Q: The target is a tetratricopeptide repeat protein from Curtobacterium: MSEYDVLVAECVGTALEAVMRQHRGKALLANGETERAVEDFQRAVELRRTADPVLLASAEQGLAVARARVDRGSSQPKWRATGW

The starting design is a 93-residue minibinder: SNLTPEERKNRRAGLIYKFLPILRGKLKNGEYPTAESKLILLEMLEDFASLKMTKKSDKAVDKIYKEVKKTDDADEIIKLMNKLEIVLQELGF

Predicted complex (target, then binder):
């Protein structure tokens, strides 16, 4: 987790920010930090709005999973076969 | 910020070097789809190319970029990630 915090901070304003926020978002969900995960995925979606549609869809799916976990409390999320 | 332009380039190239094994591992273990991994790698190569590190590395990265665009095979993409890693190691990362 802390290595991702450093990496995300270093990547702000670079082309790597969106992907690094998605990585941290996934780790935060696994650690139960669901609100922080939503924030990271929201930012990744914002950054990807002008990117390839596949990348945008990946960020949007992460956001949807994170929000669903907030709605269901701490239940294990159901992951689609997207590899994230 | 007190970083010189050269220090900023090196820092950004170093971030690419740190992230590359993370991406490769997630593709190898099936966590990331091949199509998504390909597009992320293309973004990393574009970002690296924008830094204009050296003429030699720019040529190597351009070749890797073109090869990544041509394939949808996970094993080939992993080999191309390995080639990028070598380019970064030769730059001193």
């Amino acid at each position: 987790m802390s290595e991702y915090d450093v990496l995300v901070a270093e990547c702000v304003g670079t082309a790597l920010e969106a992907v690094m926020r998605q990585h941290r978002g996934k780790a935060l969900l696994a650690n139960g930090e669901t609100e922080r995960a939503v924030e990271d995925f929201q930012r990744a979606v914002e950054l990807r709005r002008t990117a390839d549609p596949v990348l945008l869809a990946s960020a949007e799916q992460g956001l949807a999973v994170a929000r669903a976990r907030v709605d269901r409390g701490s239940s294990q999320p159901k992951w689609r076969a997207t590899g994230w | 910020s007190n970083l010189t332009p050269e220090e900023r380039k090196n820092r950004r190239a170093g971030l690419i070097y740190k992230f590359l094994p993370i991406l490769r591992g997630k593709l190898k273990n099936g966590e990331y789809p091949t199509a998504e991994s390909k597009l992320i790698l293309l973004e990393m190569l574009e970002d690296f190319a924008s830094l204009k590190m050296t003429k030699k590395s720019d040529k190597a990265v351009d070749k890797i970029y073109k090869e990544v665009k041509k394939t949808d095979d996970a094993d080939e993409i992993i080999k191309l990630m390995n080639k990028l890693e070598i380019v970064l190691q030769e730059l001193g990362f």

A: All structures and binding outcomes here come from computation rather than measurement.

Q: How does F19L rate as an edit to the binder?

A: Neutral, most likely. On the binder's first helix, F19 rests against the target's V19, M20 and H23. Leucine keeps M20 and picks up target L16, which may offset the lost contacts. The start remains the working design, which changes only when a variant improves on it.

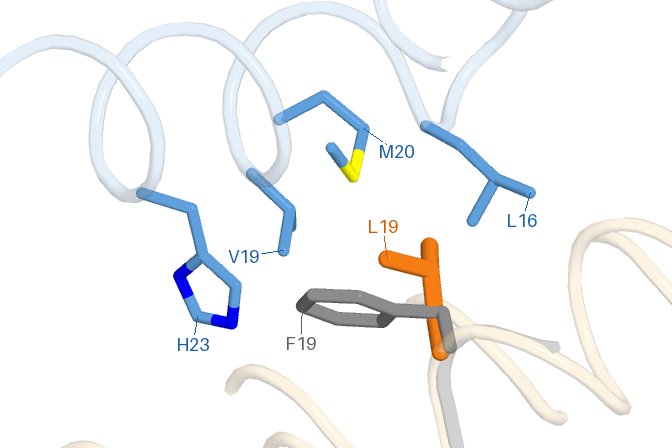
F19L, with the old side chain gray, the new one orange, and target L16, V19, M20 and H23 blue. In every panel, a dashed line is a polar contact in that particular model; some don't hold up in repeat predictions, and the text doesn't count them.

Q: Is binding gained or reduced with K26R?

A: Neither; predicted binding is about the same. Arginine keeps this first-helix position against target H23 and adds a hydrogen bond to target Y4, while binder K18 gains a salt bridge to target E10. The extra contacts bring no evident benefit.

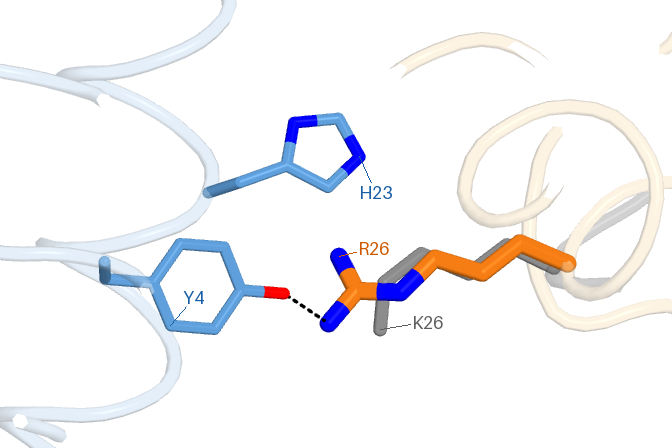
K26R beside target Y4 and H23.

Q: Frankly, is F19N with I22S bad news for binding?

A: Yes, predicted binding suffers, and the variant has no reliable placement on the target. Binder I22 only grazes target Y4, L7 and H23 beforehand, while F19 lies on a largely nonpolar patch. Making both polar probably weakens the first helix's hydrophobic face.

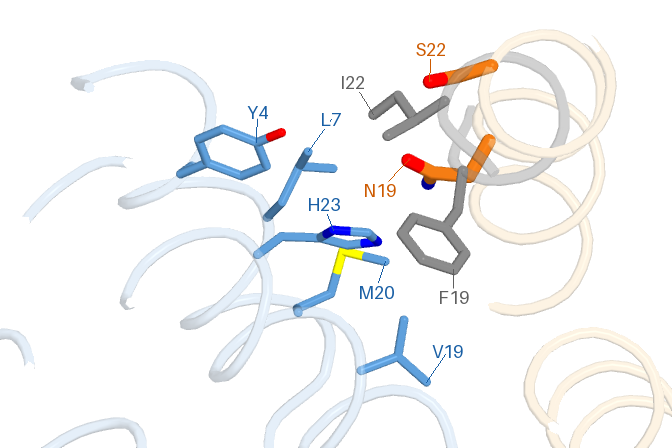
F19N and I22S with target Y4, L7, V19, M20 and H23.

Q: Does the variant with L39N and I40K still hold onto the target as well?

A: No, it is predicted to hold on far less well. On the binder's second helix, L39 meets target D52, V54 and L55, and I40 meets target V19. The variant's position is uncertain, but polar and charged replacements plausibly suit this mostly greasy surface poorly.

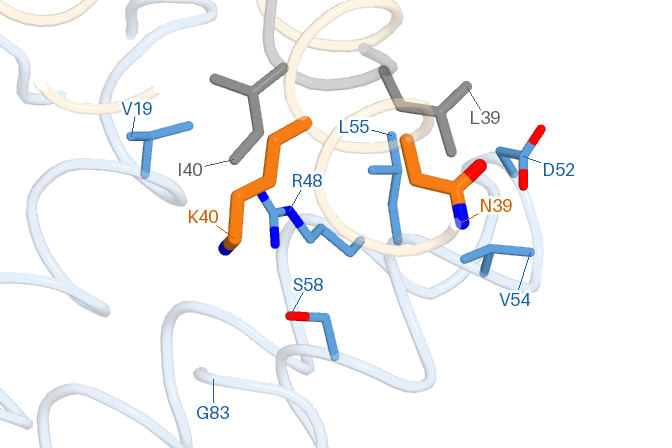
L39N and I40K with target residues including V19, D52, V54 and L55.

Q: What's the binding verdict on L39R?

A: Unfavorable: weaker predicted binding, with no dependable bound arrangement. Although target D52 offers an opposite charge nearby, arginine may be a poor substitute for leucine against target V54 and L55.

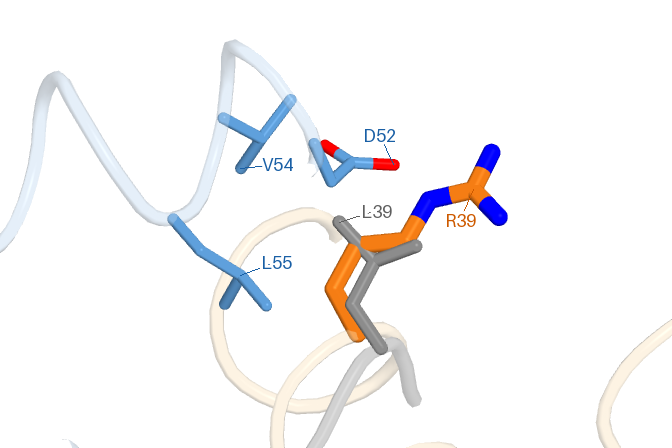
L39R near target D52, V54 and L55.

Q: Is E90K harmful or helpful?

A: Neither, according to the predictions. This position on the binder's fourth helix makes no lasting target contact with either charge, which probably explains the indifference.

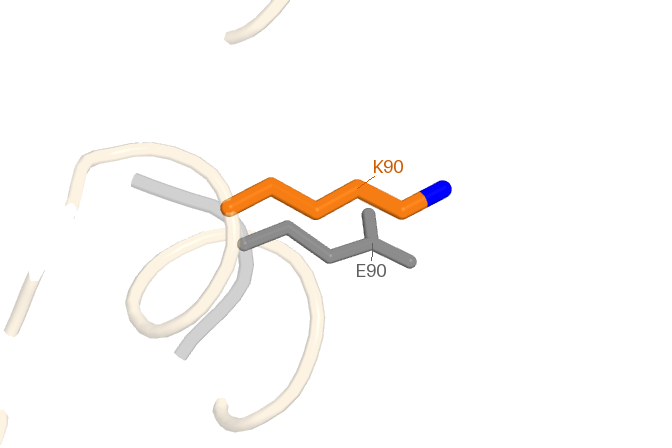
E90K, with no target residue close enough to draw.

Q: How would you rate L15F with E36N?

A: Very harmful, the predictions say. Binder L15, on the first helix, sits against target E10 and C11, while E36, on the second, hydrogen-bonds to target S58. Phenylalanine might crowd its site and the shorter asparagine might miss its partner, but the variant cannot be placed reliably and the effects cannot be separated.

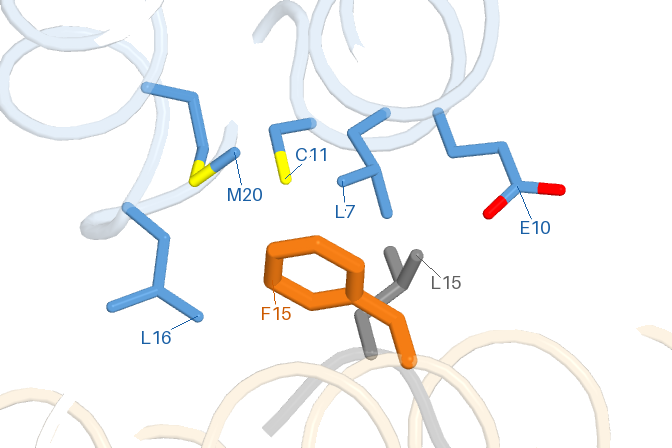
L15F among target L7, E10, C11, L16 and M20.

Q: Does M44A raise or reduce binding?

A: Neither; computed binding is essentially unchanged. Methionine on the second helix leans on target L16, which alanine scarcely reaches. New contacts may compensate: binder F19 with target L16, and binder I40 with target L55.

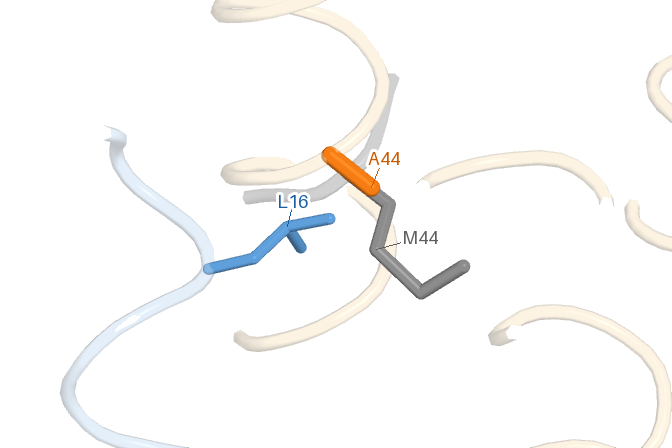
M44A next to target L16.

Q: Is L15A with L39Q bad news?

A: No, the prediction is neutral. Binder A15 only skims the target, and Q39 keeps target D52 and L55 but loses V54. Binder I16 gains contact with target L16, while binder D47 leaves target A15. Position 39 can evidently accept a polar side chain, at least in this pairing.

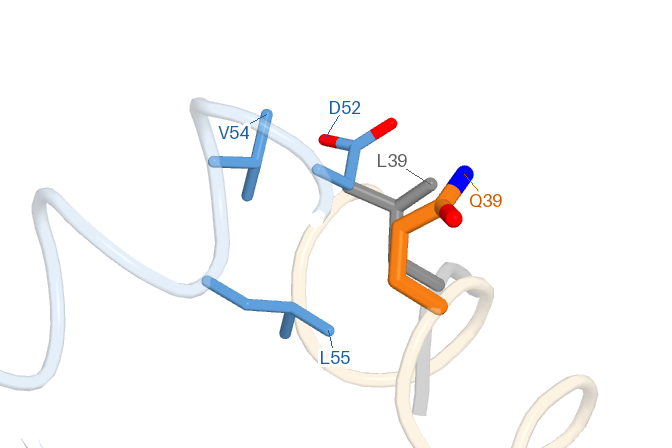
L39Q with target D52, V54 and L55.

Q: With I16F and K26H, does the binder hold on as well as before?

A: Yes, about as well, as modelled. On the first helix, I16 only brushes target L16, and phenylalanine finds no steady partner. Histidine at binder position 26 keeps just a light touch on target H23. Neither original contact seems essential here.

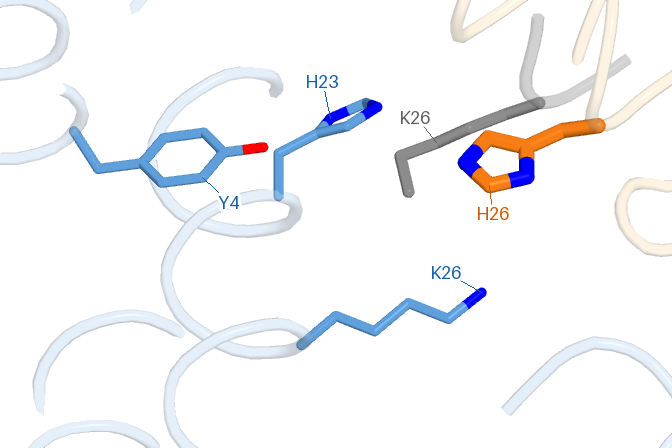
K26H near the target's Y4, H23 and K26.

Q: What's the verdict on K26H with E36P?

A: Unfavorable: binding is expected to weaken, and no trustworthy bound structure emerges. Proline cannot reproduce E36's hydrogen bond to target S58 and may disturb the second helix. Since K26H is tolerated alongside I16F, suspicion leans toward proline, though no variant isolates it.

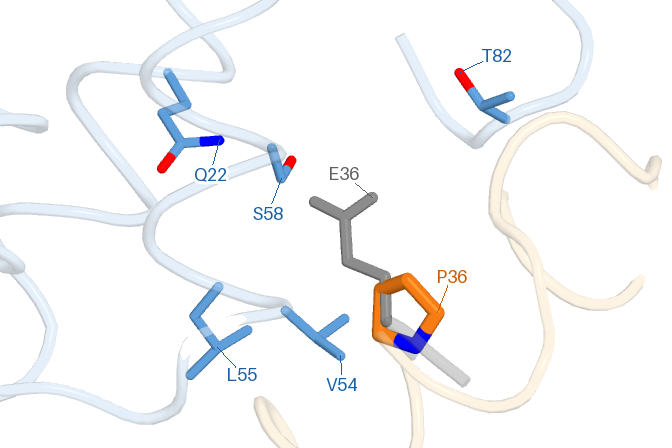
E36P with target Q22, V54, L55, S58 and T82.

Q: Is D47V with D62A harmful or helpful?

A: Helpful, by prediction, and both edits enter the working design. On the second helix, D47 lies against target A15, whereas valine meets target L16. A nonpolar side chain plausibly suits that spot better than a carboxylate. Binder position 62, on the third helix, has no steady target contact either way, but its contribution cannot be excluded.

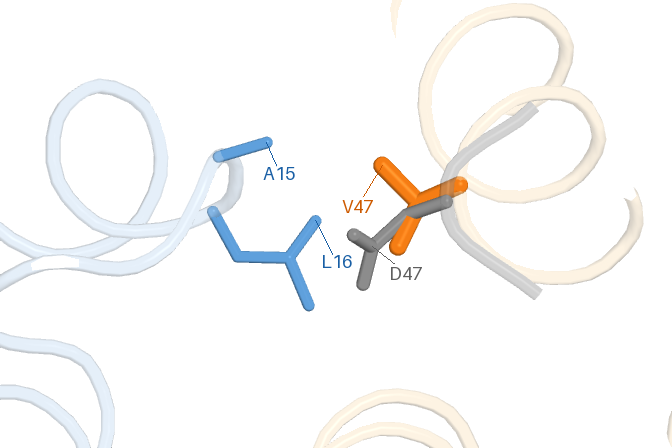
D47V beside target A15 and L16.

Q: How does Y32I rate on that working design?

A: Highly beneficial in the predictions, so it is carried forward. In a binder loop, Y32 hydrogen-bonds to target H23 and touches the target's K26. Isoleucine instead settles against target W84, which also gains packing from binder K26 and E36 and a hydrogen bond from E36. The smaller, nonpolar side chain may make room for that tryptophan to join the interface.

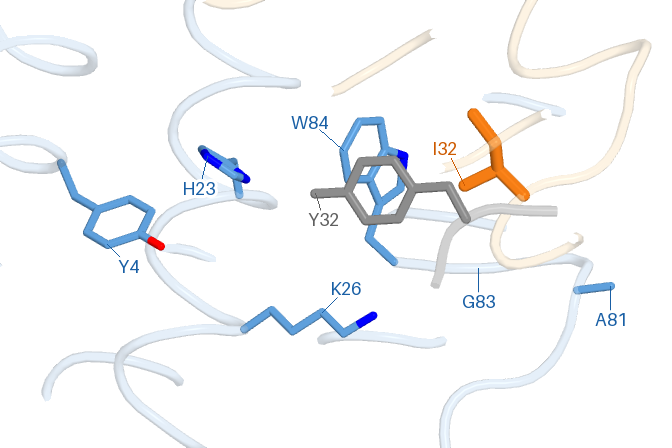
Y32I with target Y4, H23, K26, A81, G83 and W84.

Q: Is binding gained or reduced with V47A?

A: Sharply reduced, as computed, so valine stays. In the working design V47 covers target A15 and L16, while alanine reaches only L16. Binder K26 and E36 also lose their contacts with target W84. This suggests that position 47 needs some bulk, and that being nonpolar is not enough.

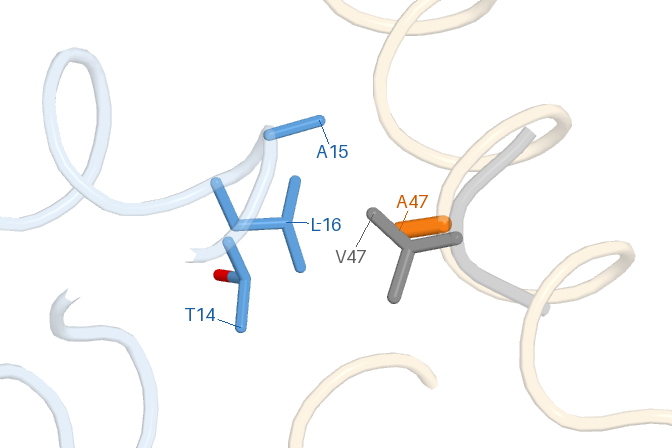
V47A near target T14, A15 and L16.

Q: Honestly, is F19L bad news on the current working design?

A: Yes, predicted binding suffers badly, and phenylalanine is kept. F19 now contacts target W84 as well as V19, M20 and H23, whereas leucine merely grazes target L16 and M20. Binder I22 gains target W84 and I32 gains target G83. However, binder E31 loses its salt bridge to target K26, E36 its hydrogen bond to target W84, and M44 its contact with target L16. The same edit is neutral in the starting design, so the ring may matter more once W84 sits against it.

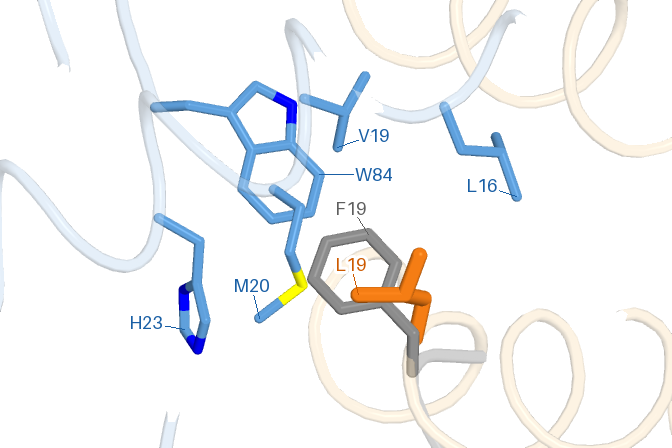
F19L with target L16, V19, M20, H23 and W84.

Q: Does the L15A variant still hold onto the target as well as before?

A: Yes, and it is predicted to hold even better, so L15A joins the working design. Leucine presses on target L7 and E10, while alanine only brushes them and C11. Binder R12 now hydrogen-bonds to the backbone of target V12 and rests on target T14, and binder I16 meets target L16. The smaller side chain may let the first helix settle closer. A like-charge approach between binder K26 and target K26 also disappears, although target W84 loses its packing with binder K26 and its hydrogen bond with E36.

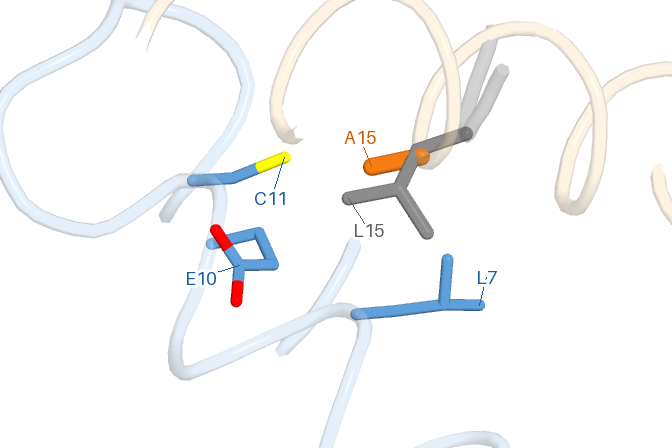
L15A beside target L7, E10 and C11.

Q: Which design comes out best overall?

A: The one carrying L15A, Y32I, D47V and D62A, which ranks far above the start and has a confidently predicted interface: SNLTPEERKNRRAGAIYKFLPILRGKLKNGEIPTAESKLILLEMLEVFASLKMTKKSDKAVAKIYKEVKKTDDADEIIKLMNKLEIVLQELGF

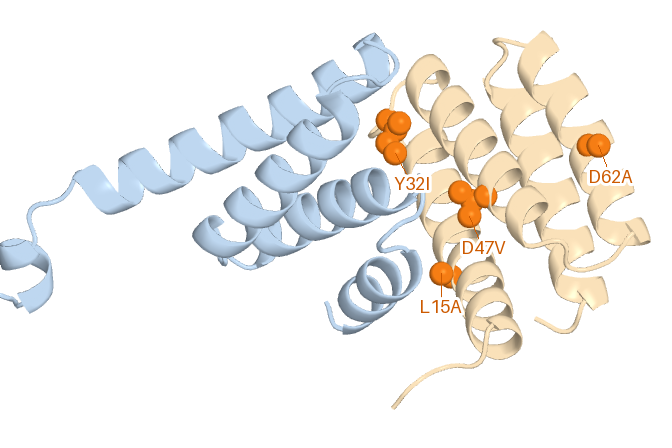
The whole final complex, with the target pale blue, the binder pale orange and side chains that differ from the start as orange spheres.

Q: What does this target want from a binder?

A: The predictions favor a hydrophobic face built from the binder's first and second helices. Aromatic F19 covers target L7, V19, M20 and H23. Aliphatic L39 lies on target D52, V54 and L55, I40 on target V19, and V47 on target T14, A15 and L16. Binder I16 and M44 also meet target L16, though both tolerate replacement in the starting design.

Polar partners surround that face: binder R11 pairs with target E10, E43 with target R48, R12 with the backbone of target E10 and V12, E36 with target S58, and K26 with target H23. The predictions also prefer isoleucine to tyrosine at binder position 32 and, in that setting, a small side chain at 15.

They disfavor arginine at 39, alanine in place of V47, and leucine at 19 once target W84 is engaged. They also argue against making 19 and 22, or 39 and 40, polar together, and against L15F with E36N or K26H with E36P, without showing which edit in each pair is responsible.